# Design review: a nanobody against a DUF3906 domain-containing protein

The target is a DUF3906 domain-containing protein from Bacillaceae, and the binder is a nanobody. The site joins two kinds of surface. Helix and strand residues offer greasy and aromatic patches, while serines, glutamine, an aspartate and exposed backbone groups lie among them. A binder must cover the greasy parts without leaving the polar ones unsatisfied.

Structures and outcomes alike were computed by a structure prediction model, not measured, and may not reflect real binding.

Target sequence: MNTYRIQMNCGQIAYLCDFFSQYEDEQIQTVLLSANRVQAVFEAKTPLDIEEAVKHLKQVFQLSKFGPGLYFTIKNM

Starting nanobody sequence: QVQLQESGGGLVQAGSSLRLACAATGSTEDILLSGWYRQAPGKQRGMVAIIKRFGTTEYADSVKGRFTISRDNAKNTVYLQMNSLKPEDTATYYCHAQLLRPDGDDLIPYNYWGQGTQVTVSS

A model of the two together, with the target as the first chain:
Amino acid sequence: MNTYRIQMNCGQIAYLCDFFSQYEDEQIQTVLLSANRVQAVFEAKTPLDIEEAVKHLKQVFQLSKFGPGLYFTIKNM
Amino acid sequence: QVQLQESGGGLVQAGSSLRLACAATGSTEDILLSGWYRQAPGKQRGMVAIIKRFGTTEYADSVKGRFTISRDNAKNTVYLQMNSLKPEDTATYYCHAQLLRPDGDDLIPYNYWGQGTQVTVSS
């Protein structure tokens, strides 16, 4: 089990804050640590390595209700 | 600040239903998520259900299909409908809210808790 700090950027960061605050699936858990107008930092706990974790987070949000309409980035801190 | 007040707990027979309510007062437009947690004697407080600002819900596996969280934005109240109650559901149920508050140049999540309401399910 790994713990990562994940930075997400989006002009509409509230959608990412909503989606990833207290998020859990079979692969990953995330909680919100801080935010500003365009950036949020999360703690992620996962058995995945960092590259697969970032890929998974991008995929789950992109497939969510709001993801297809947004431009966003997700990276390890 | 947000103040949370729970109601609706009680003593019921197994198989019964209860509906918990959590009324929020104060700066409720700043709430990021609300939820219910529970703690039985000798156990850690655990998540039961969460409802997020844009309506997504999450449930603990042990309550899926039996409990439903909902929100009435006009009343600033979050509900937990508990059906098919089991003795294992016996616990103190706590209302929870997470808000974003300014701290320097960032917004930081803060957690607020109610005082708890007892749910006891007899066999």
């Amino acid at each position: 089990m790994n713990t990562y700090r994940i930075q997400m950027n989006c002009g509409q960061i509230a959608y990412l804050c909503d989606f990833f605050s207290q998020y859990e699936d079979e692969q990953i858990q995330t909680v919100l640590l801080s935010a500003n107008r365009v950036q949020a930092v999360f703690e992620a706990k996962t058995p995945l390595d960092i590259e697969e974790a970032v890929k998974h987070l991008k995929q789950v949000f992109q497939l969510s209700k709001f993801g297809p309409g947004l431009y966003f980035t997700i990276k390890n801190m | 600040q947000v103040q949370l007040q729970e109601s609706g707990g009680g003593l019921v027979q197994a198989g019964s239903s209860l509906r918990l309510a959590c009324a929020a007062t104060g700066s409720t437009e700043d709430i990021l998520l609300s939820g219910w947690y529970r703690q039985a004697p000798g156990k850690q407080r655990g998540m039961v259900a969460i409802i997020k600002r844009f309506g997504t819900t999450e449930y603990a596996d042990s309550v899926k299909g039996r409990f439903t969280i909902s929100r009435d934005n006009a009343k600033n109240t979050v509900y937990l409908q508990m059906n098919s109650l089991k003795p294992e559901d016996t616990a103190t149920y706590y209302c929870h809210a997470q808000l974003l508050r300014p701290d320097g140049d960032d917004l930081i999540p803060y957690n607020y808790w109610g005082q708890g309401t007892q749910v006891t399910v007899s066999s």

Residues are numbered sequentially along each chain. In the starting model, the binder's Phe54 in CDR2 packed on the target's Ala14, Tyr15, Asp18 and Phe66. Beside it, Lys52 reached Asp18 and nearby backbone. CDR1 leucines lay near Ser21, and CDR3 ran along the target's Leu32 to Ala35. Each design below changed the best one so far, called the working design.

## 1. L32Y + F54V + L100M

This design changed one residue in each CDR loop: L32Y in CDR1, F54V in CDR2 and L100M in CDR3. It was much less likely to bind, by the model, and the starting design stayed in place. Before the changes, Leu32 packed on the target's Cys17 and Ser21, Phe54 filled the patch around Tyr15 and Phe66, and Leu100 packed on the target's Leu32. Afterwards the model could not place the binder with confidence. Valine is smaller than phenylalanine and has no ring, which may have weakened the CDR2 contact, but the three changes cannot be separated.

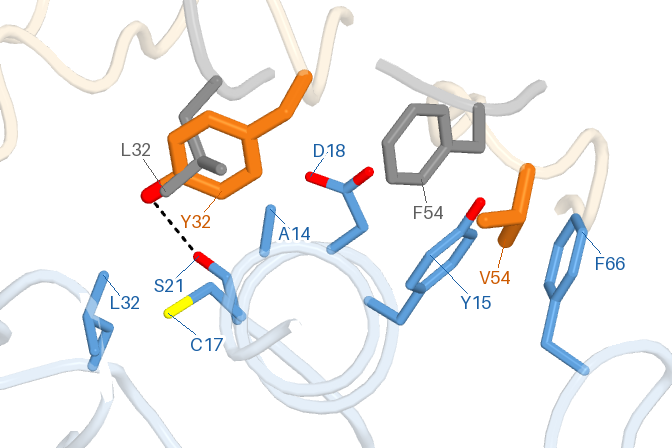
F54V and L32Y in the binder, with the old side chains gray, the new ones orange and the target's residues blue, including Tyr15, Asp18, Ser21 and Phe66. The close-ups each come from a single predicted structure, whose polar contacts are dashed; the text goes by what most predictions agree on, which may be fewer bonds.

## 2. D30N + R53Q + L107Y

The changes were D30N in CDR1, R53Q in CDR2 and L107Y in CDR3. By the model, this design was more likely to bind, and it became the working design. Residue 30 had no steady contact before or after. Residue 53 kept its backbone hydrogen bond to the target's Asp18, and residue 107 kept its backbone pairing with Ala35. Leu32 lost its packing on Ser21. The listed contacts therefore do not explain the gain, and no single change can claim it.

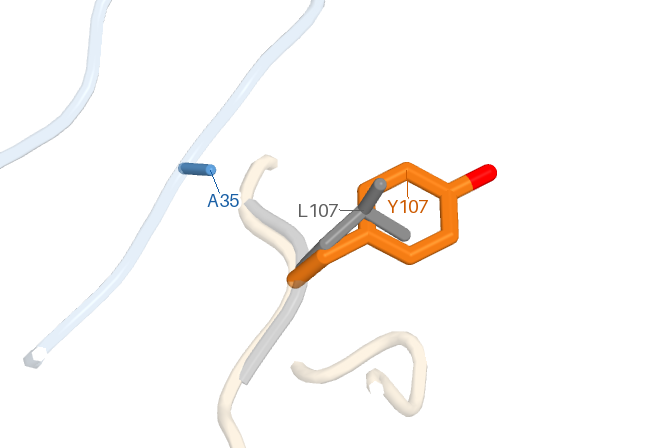
L107Y in the binder, beside the target's Ala35.

## 3. Q98L + D106E + Y110E

All three changes fell in CDR3: Q98L, D106E and Y110E. The result was much less likely to bind, by the model, so the working design was kept. Residue 98 still brushed the target's Ser21, and Glu106 touched Ala35 and Asn36 lightly but no longer Ser34. Tyr107 gained packing on Ala35 and Asn36, while Ile108 lost its packing on Ser34. Residue 110 made no steady contact in either form. Y110E exchanged an aromatic ring for a negative charge, a possible cost to the loop itself, though this trial alone could not show it.

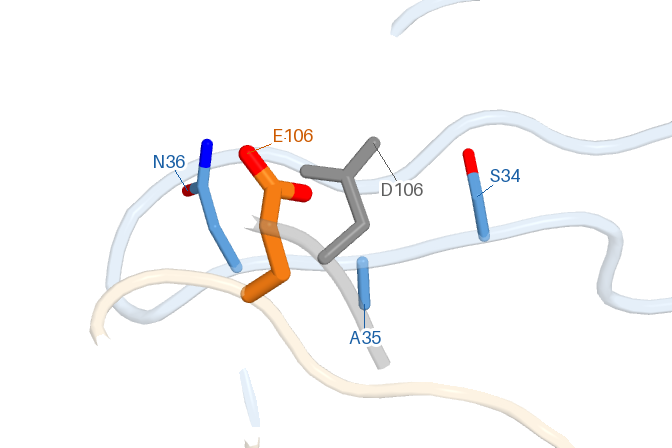
D106E in the binder, near the target's Ser34, Ala35 and Asn36.

## 4. E29D + D103Y + D106E

Here E29D in CDR1 was combined with D103Y and D106E in CDR3. The model found this design about as likely to bind as the working design, which was not replaced. Residues 29 and 103 lacked steady target contacts throughout. Asp106 had only grazed Ser34, Ala35 and Asn36, whereas Glu106 formed a hydrogen bond to Ser34. Glutamate's longer side chain may have helped it reach, yet the new bond brought no overall gain.

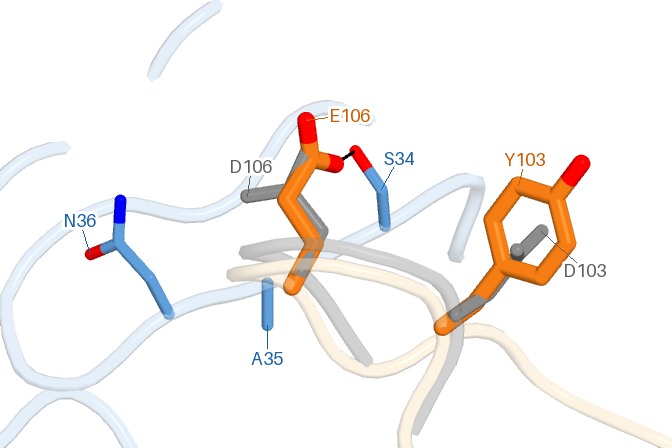
D106E and D103Y in the binder, with the target's Ser34, Ala35 and Asn36.

## 5. L33S + K52Y + L100W

L33S in CDR1, K52Y in CDR2 and L100W in CDR3 were introduced together. This combination was much less likely to bind, by the model, and was set aside. In the working design, Leu33 packed on the target's Gln22 and Leu100 on its Leu32. The Lys52 side chain packed on Asp18 and hydrogen-bonded to the backbone of Phe19 and Gln22. No reliable placement survived. Losing lysine's positive charge beside Asp18 is a plausible contributor, though the other two changes could also have mattered.

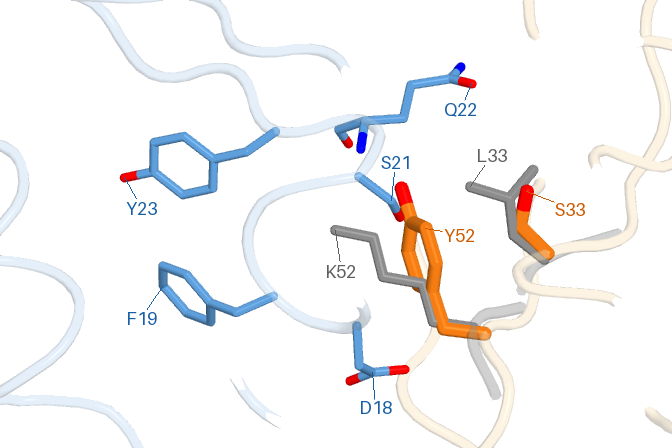
K52Y and L33S in the binder, laid onto the earlier design's pose, near the target's Asp18, Phe19 and Gln22.

## 6. F54Y + H96A + Y107F

The changes were F54Y in CDR2 with H96A and Y107F in CDR3. Less likely to bind, by the model, this design did not displace the working one. Tyr54 kept the packing of Phe54 and its backbone hydrogen bond to Asp18, and Phe107 kept the backbone pairing with Ala35. Ala96 lost a light touch on Gln22, and the unchanged Leu100 lost its packing on the target's Leu32. Those small losses fit the result, but they do not identify which change caused it.

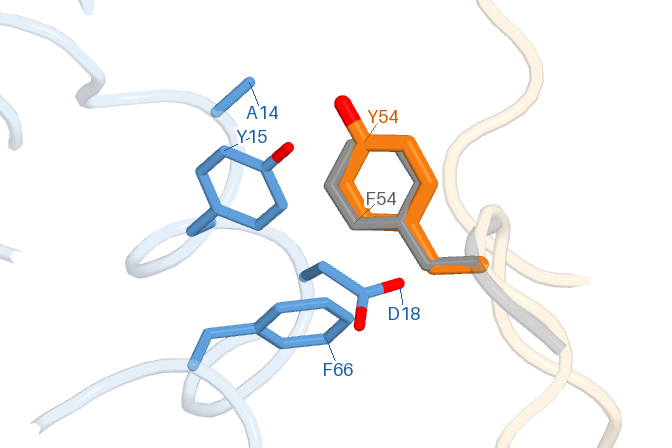
F54Y in the binder, against the target's Ala14, Tyr15, Asp18 and Phe66.

## 7. F54M + Y107F + P109G

F54M in CDR2 was joined by Y107F and P109G in CDR3. The model judged the design much less likely to bind, leaving the working design unchanged. Phe54 had packed across Ala14, Tyr15, Asp18 and Phe66, and Pro109 on the target's Leu32 and Leu33. With the changes, the complex had no dependable arrangement. Glycine has no side chain with which to cover those leucines, so P109G may have contributed, alongside the loss of the ring at 54.

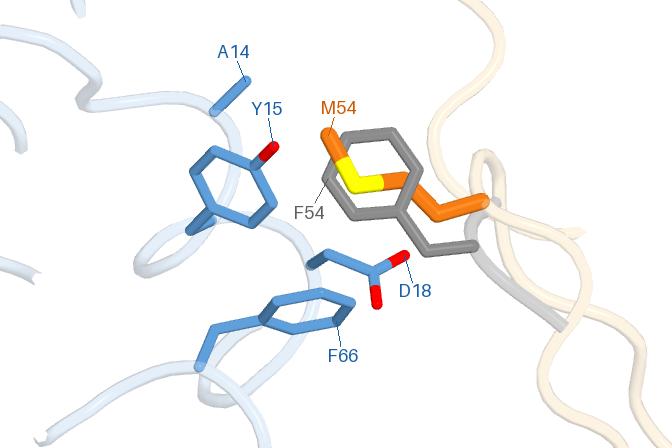
F54M in the binder, with the target's Ala14, Tyr15, Asp18 and Phe66.

## 8. I50L + L100F + Y107F

This design carried I50L in CDR2 and L100F plus Y107F in CDR3. It was less likely to bind, by the model, and was not carried forward. Yet some contacts grew: Leu50 packed on Gln22, which Ile50 had only grazed, and Phe100 packed on Cys17, Leu32 and Ala35 rather than Leu32 alone. Phe107 preserved the backbone pairing. The contacts do not explain the decline, a reminder that more packing need not mean a better prediction.

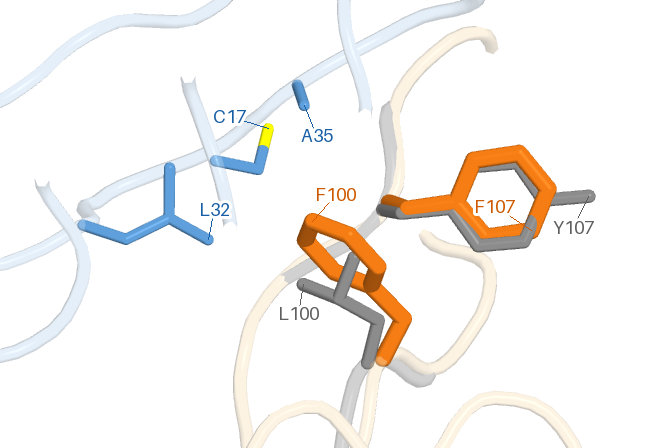
L100F and Y107F in the binder, near the target's Cys17, Leu32 and Ala35.

## 9. L33T + F54L + I108G

L33T in CDR1, F54L in CDR2 and I108G in CDR3 made up the next design. By the model it was much less likely to bind, and the working design stood. Leu33 had packed on Gln22, Phe54 on the patch around Tyr15 and Phe66, and Ile108 on Ser34. None of these contacts could be confidently traced afterwards. Glycine at 108 removed a greasy side chain, and leucine at 54 removed an aromatic one; either loss may have hurt.

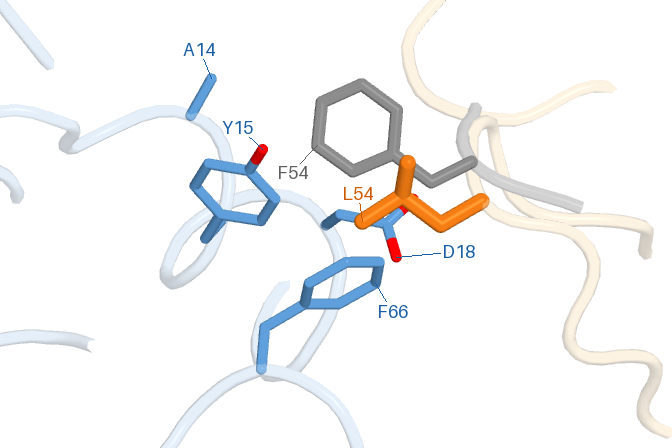
F54L in the binder, facing the target's Ala14, Tyr15, Asp18 and Phe66.

## 10. Q53L + Y107F + I108L

Q53L in CDR2 accompanied Y107F and I108L in CDR3. The outcome was a design less likely to bind, by the model, so it was dropped. Residue 53 still used its backbone to bond with Asp18, Phe107 still paired with Ala35, and Leu108 still packed on Ser34. The binder's Leu32 even gained packing on Cys17 and Ser21. Two changes removed polar groups, a possible drawback at this mixed surface, but the contacts offer no direct explanation.

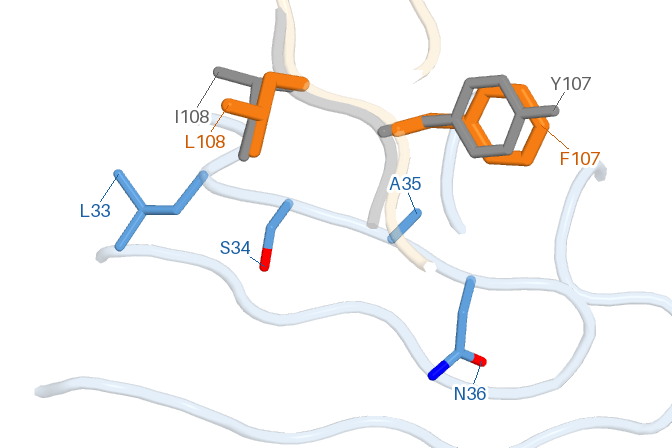
Y107F and I108L in the binder, along the target's Leu33, Ser34, Ala35 and Asn36.

## 11. K52M + I108T + P109V

The changes were K52M in CDR2 and I108T plus P109V in CDR3. Much less likely to bind, by the model, the design was rejected. Lys52 had packed on Asp18 and bonded through its side chain to the backbone of Phe19 and Gln22. Ile108 had packed on Ser34, and Pro109 on the target's Leu32 and Leu33. The predicted placement became unreliable. Methionine is uncharged, so it could not replace lysine's attraction to Asp18, a likely but unisolated part of the loss.

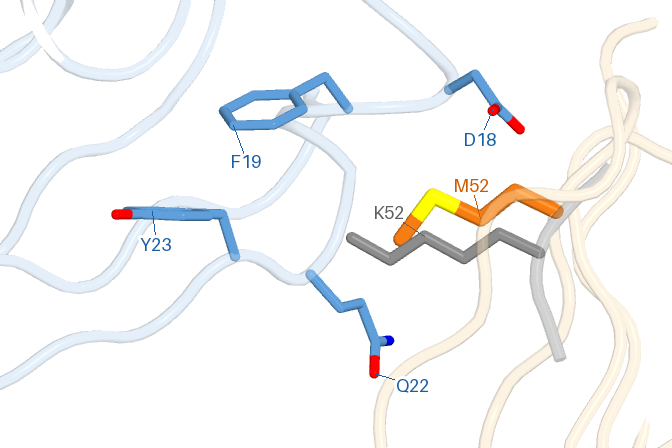
K52M in the binder, near the target's Asp18, Phe19, Gln22 and Tyr23.

## 12. Q53N + F54W + Y107H

Neighbouring CDR2 changes, Q53N and F54W, were combined with Y107H in CDR3. This design was much less likely to bind, by the model, and the working design remained. Before the changes, residues 53 and 54 both made backbone hydrogen bonds to Asp18, Phe54 packed on the patch below, and Tyr107 paired with the backbone of Ala35. Afterwards no contact could be assigned with confidence. Tryptophan is aromatic but larger than phenylalanine, so its size may have been a problem.

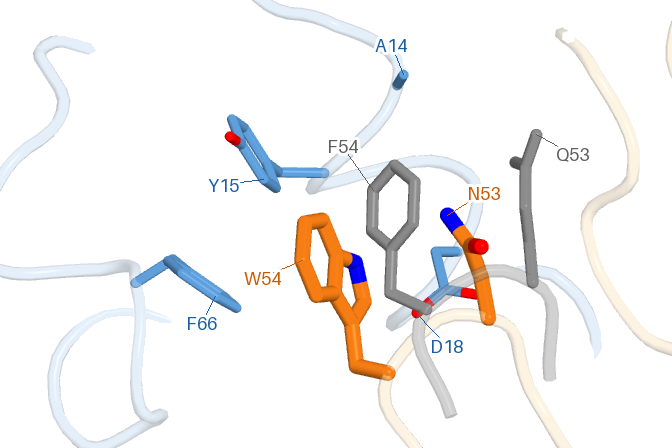
F54W and Q53N in the binder, by the target's Ala14, Tyr15, Asp18 and Phe66.

## 13. L32P + F54Y + Y107W

L32P in CDR1, F54Y in CDR2 and Y107W in CDR3 were tried together. The model made this design less likely to bind, and it was not kept. Pro32 retained only a slight touch on Asp18, where Leu32 had also grazed Cys17, Ser21 and the target's Leu32. Tyr54 lost Ala14 and its backbone bond to Asp18. Trp107 kept its backbone pairing and added packing on Ala35, Asn36 and Arg37. That larger CDR3 contact apparently did not offset the losses elsewhere.

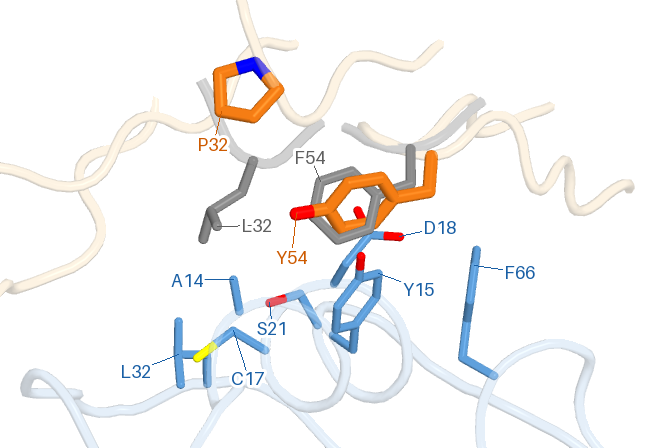
F54Y and L32P in the binder, with the target's Ala14, Tyr15, Cys17, Asp18 and Phe66 among the residues drawn.

## 14. L33S + F54W + P109T

This design placed L33S in CDR1, F54W in CDR2 and P109T in CDR3. It proved much less likely to bind, by the model, and the working design carried on. Leu33 had packed on Gln22, Phe54 on the Tyr15 and Phe66 patch, and Pro109 on the target's two leucines. The model lost confidence in the whole arrangement. Serine and threonine are more polar than the residues they replaced, which may have weakened the greasy contacts.

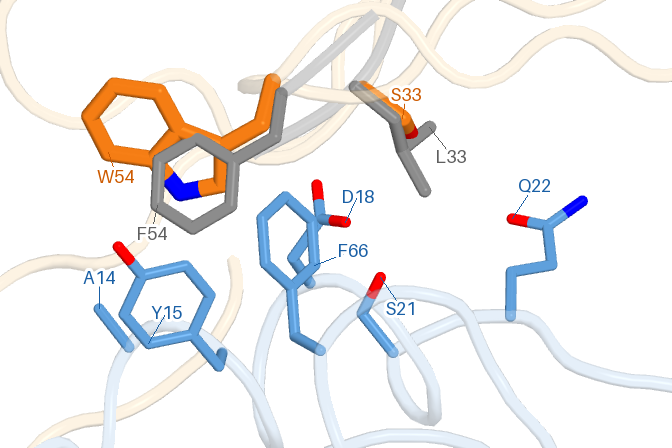
F54W and L33S in the binder, laid onto the earlier design's pose, near the target's Tyr15, Ser21, Gln22 and Phe66.

## 15. F54R + Y107F + I108V

F54R in CDR2 was paired with Y107F and I108V in CDR3. By the model, the design was less likely to bind, so it went no further. Arg54 still packed on Ala14, Tyr15, Asp18 and Phe66 and kept the backbone bond to Asp18. Phe107 and Val108 also held their earlier contacts. Ile50 gained packing on Gln22 as Leu33 lost it. A positive charge near Asp18 might seem helpful, but arginine lacks an aromatic ring, which may matter more here.

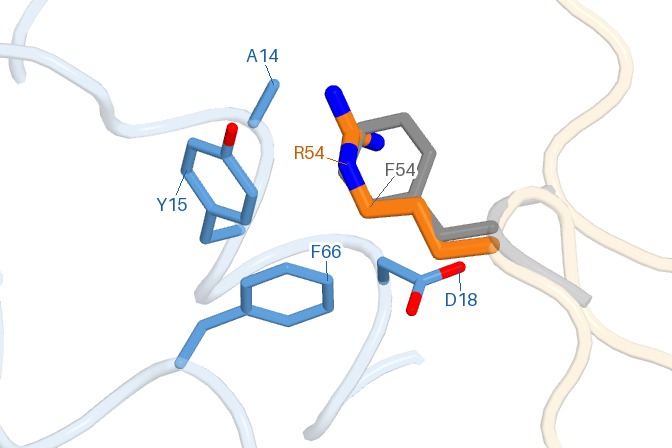
F54R in the binder, over the target's Ala14, Tyr15, Asp18 and Phe66.

## 16. E58V + Q98L + D106E

E58V in CDR2 was added together with Q98L and D106E in CDR3. This design was more likely to bind, by the model, and became the working design. Val58 gave up a slight touch on Gln22, while Leu98 now grazed Gln22 as well as Ser21. Leu33 gained packing on Ser21, and the Lys52 side chain exchanged the backbone of Gln22 for that of Ser21. Glu106 made only light contacts. Design 3 had the same Q98L and D106E from the same parent, so the contrast lies between E58V and Y110E: the first helped, the second hurt, or both.

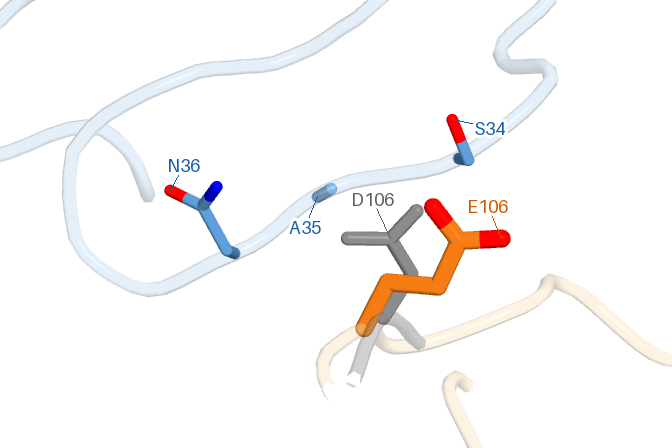
D106E in the binder, near the target's Ser34, Ala35 and Asn36.

## 17. L33I + K52T + L100K

The changes were L33I in CDR1, K52T in CDR2 and L100K in CDR3. This design was much less likely to bind, by the model, and the working design was retained. Leu33 had packed on Ser21 and Gln22, Lys52 had engaged Asp18 and the backbone of Phe19 and Ser21, and Leu100 had packed on the target's Leu32. No trustworthy pose remained. The design lost a positive charge beside Asp18 and gained one against a greasy leucine, a plausible double penalty.

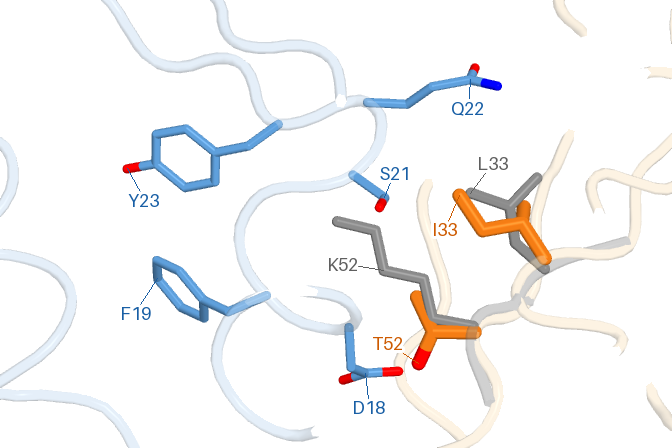
K52T and L33I in the binder, laid onto the earlier design's pose, near the target's Asp18, Phe19, Ser21 and Gln22.

## The final design

The best design was the one from trial 16, carrying D30N, R53Q, E58V, Q98L, D106E and L107Y. It was much more likely to bind than the starting design, by the model, although its predicted interface was only moderately confident.

Final nanobody sequence: QVQLQESGGGLVQAGSSLRLACAATGSTENILLSGWYRQAPGKQRGMVAIIKQFGTTVYADSVKGRFTISRDNAKNTVYLQMNSLKPEDTATYYCHALLLRPDGDEYIPYNYWGQGTQVTVSS

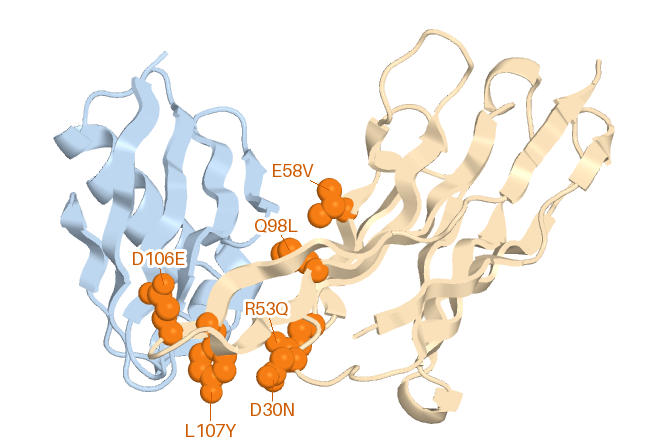
The whole final complex, with the target pale blue, the binder pale orange and the side chains that differ from the start shown as orange spheres.

## What this target wants from a binder

The predictions favor phenylalanine at binder position 54, over the target's Ala14, Tyr15, Asp18 and Phe66. Every replacement tried there came in a less favorable design. Those with tyrosine or arginine kept a readable pose, while those with valine, leucine, methionine or tryptophan did not. Position 52 favors lysine, whose side chain can meet Asp18 and nearby backbone; tyrosine, methionine and threonine all appeared in designs that lost their pose.

Around this center, the predictions favor greasy side chains: leucine at 33 and 100, isoleucine at 108 and proline at 109. Polar or missing side chains there are best avoided, and even similar greasy replacements brought no gain. Tyrosine at 107 arrived with an improvement, and designs replacing it with phenylalanine, histidine or tryptophan all fared worse. Glutamine at 53 also arrived with an improvement, while leucine and asparagine came in weaker designs.

These lessons carry doubt, because every design combined three changes. Glutamate at 106 shows why: its designs fared much worse, about the same or better depending on their partners. Added contacts were no guarantee either. The predictions favor preserving the Phe54 and Lys52 anchors and the greasy CDR3 edge, then testing changes around them singly.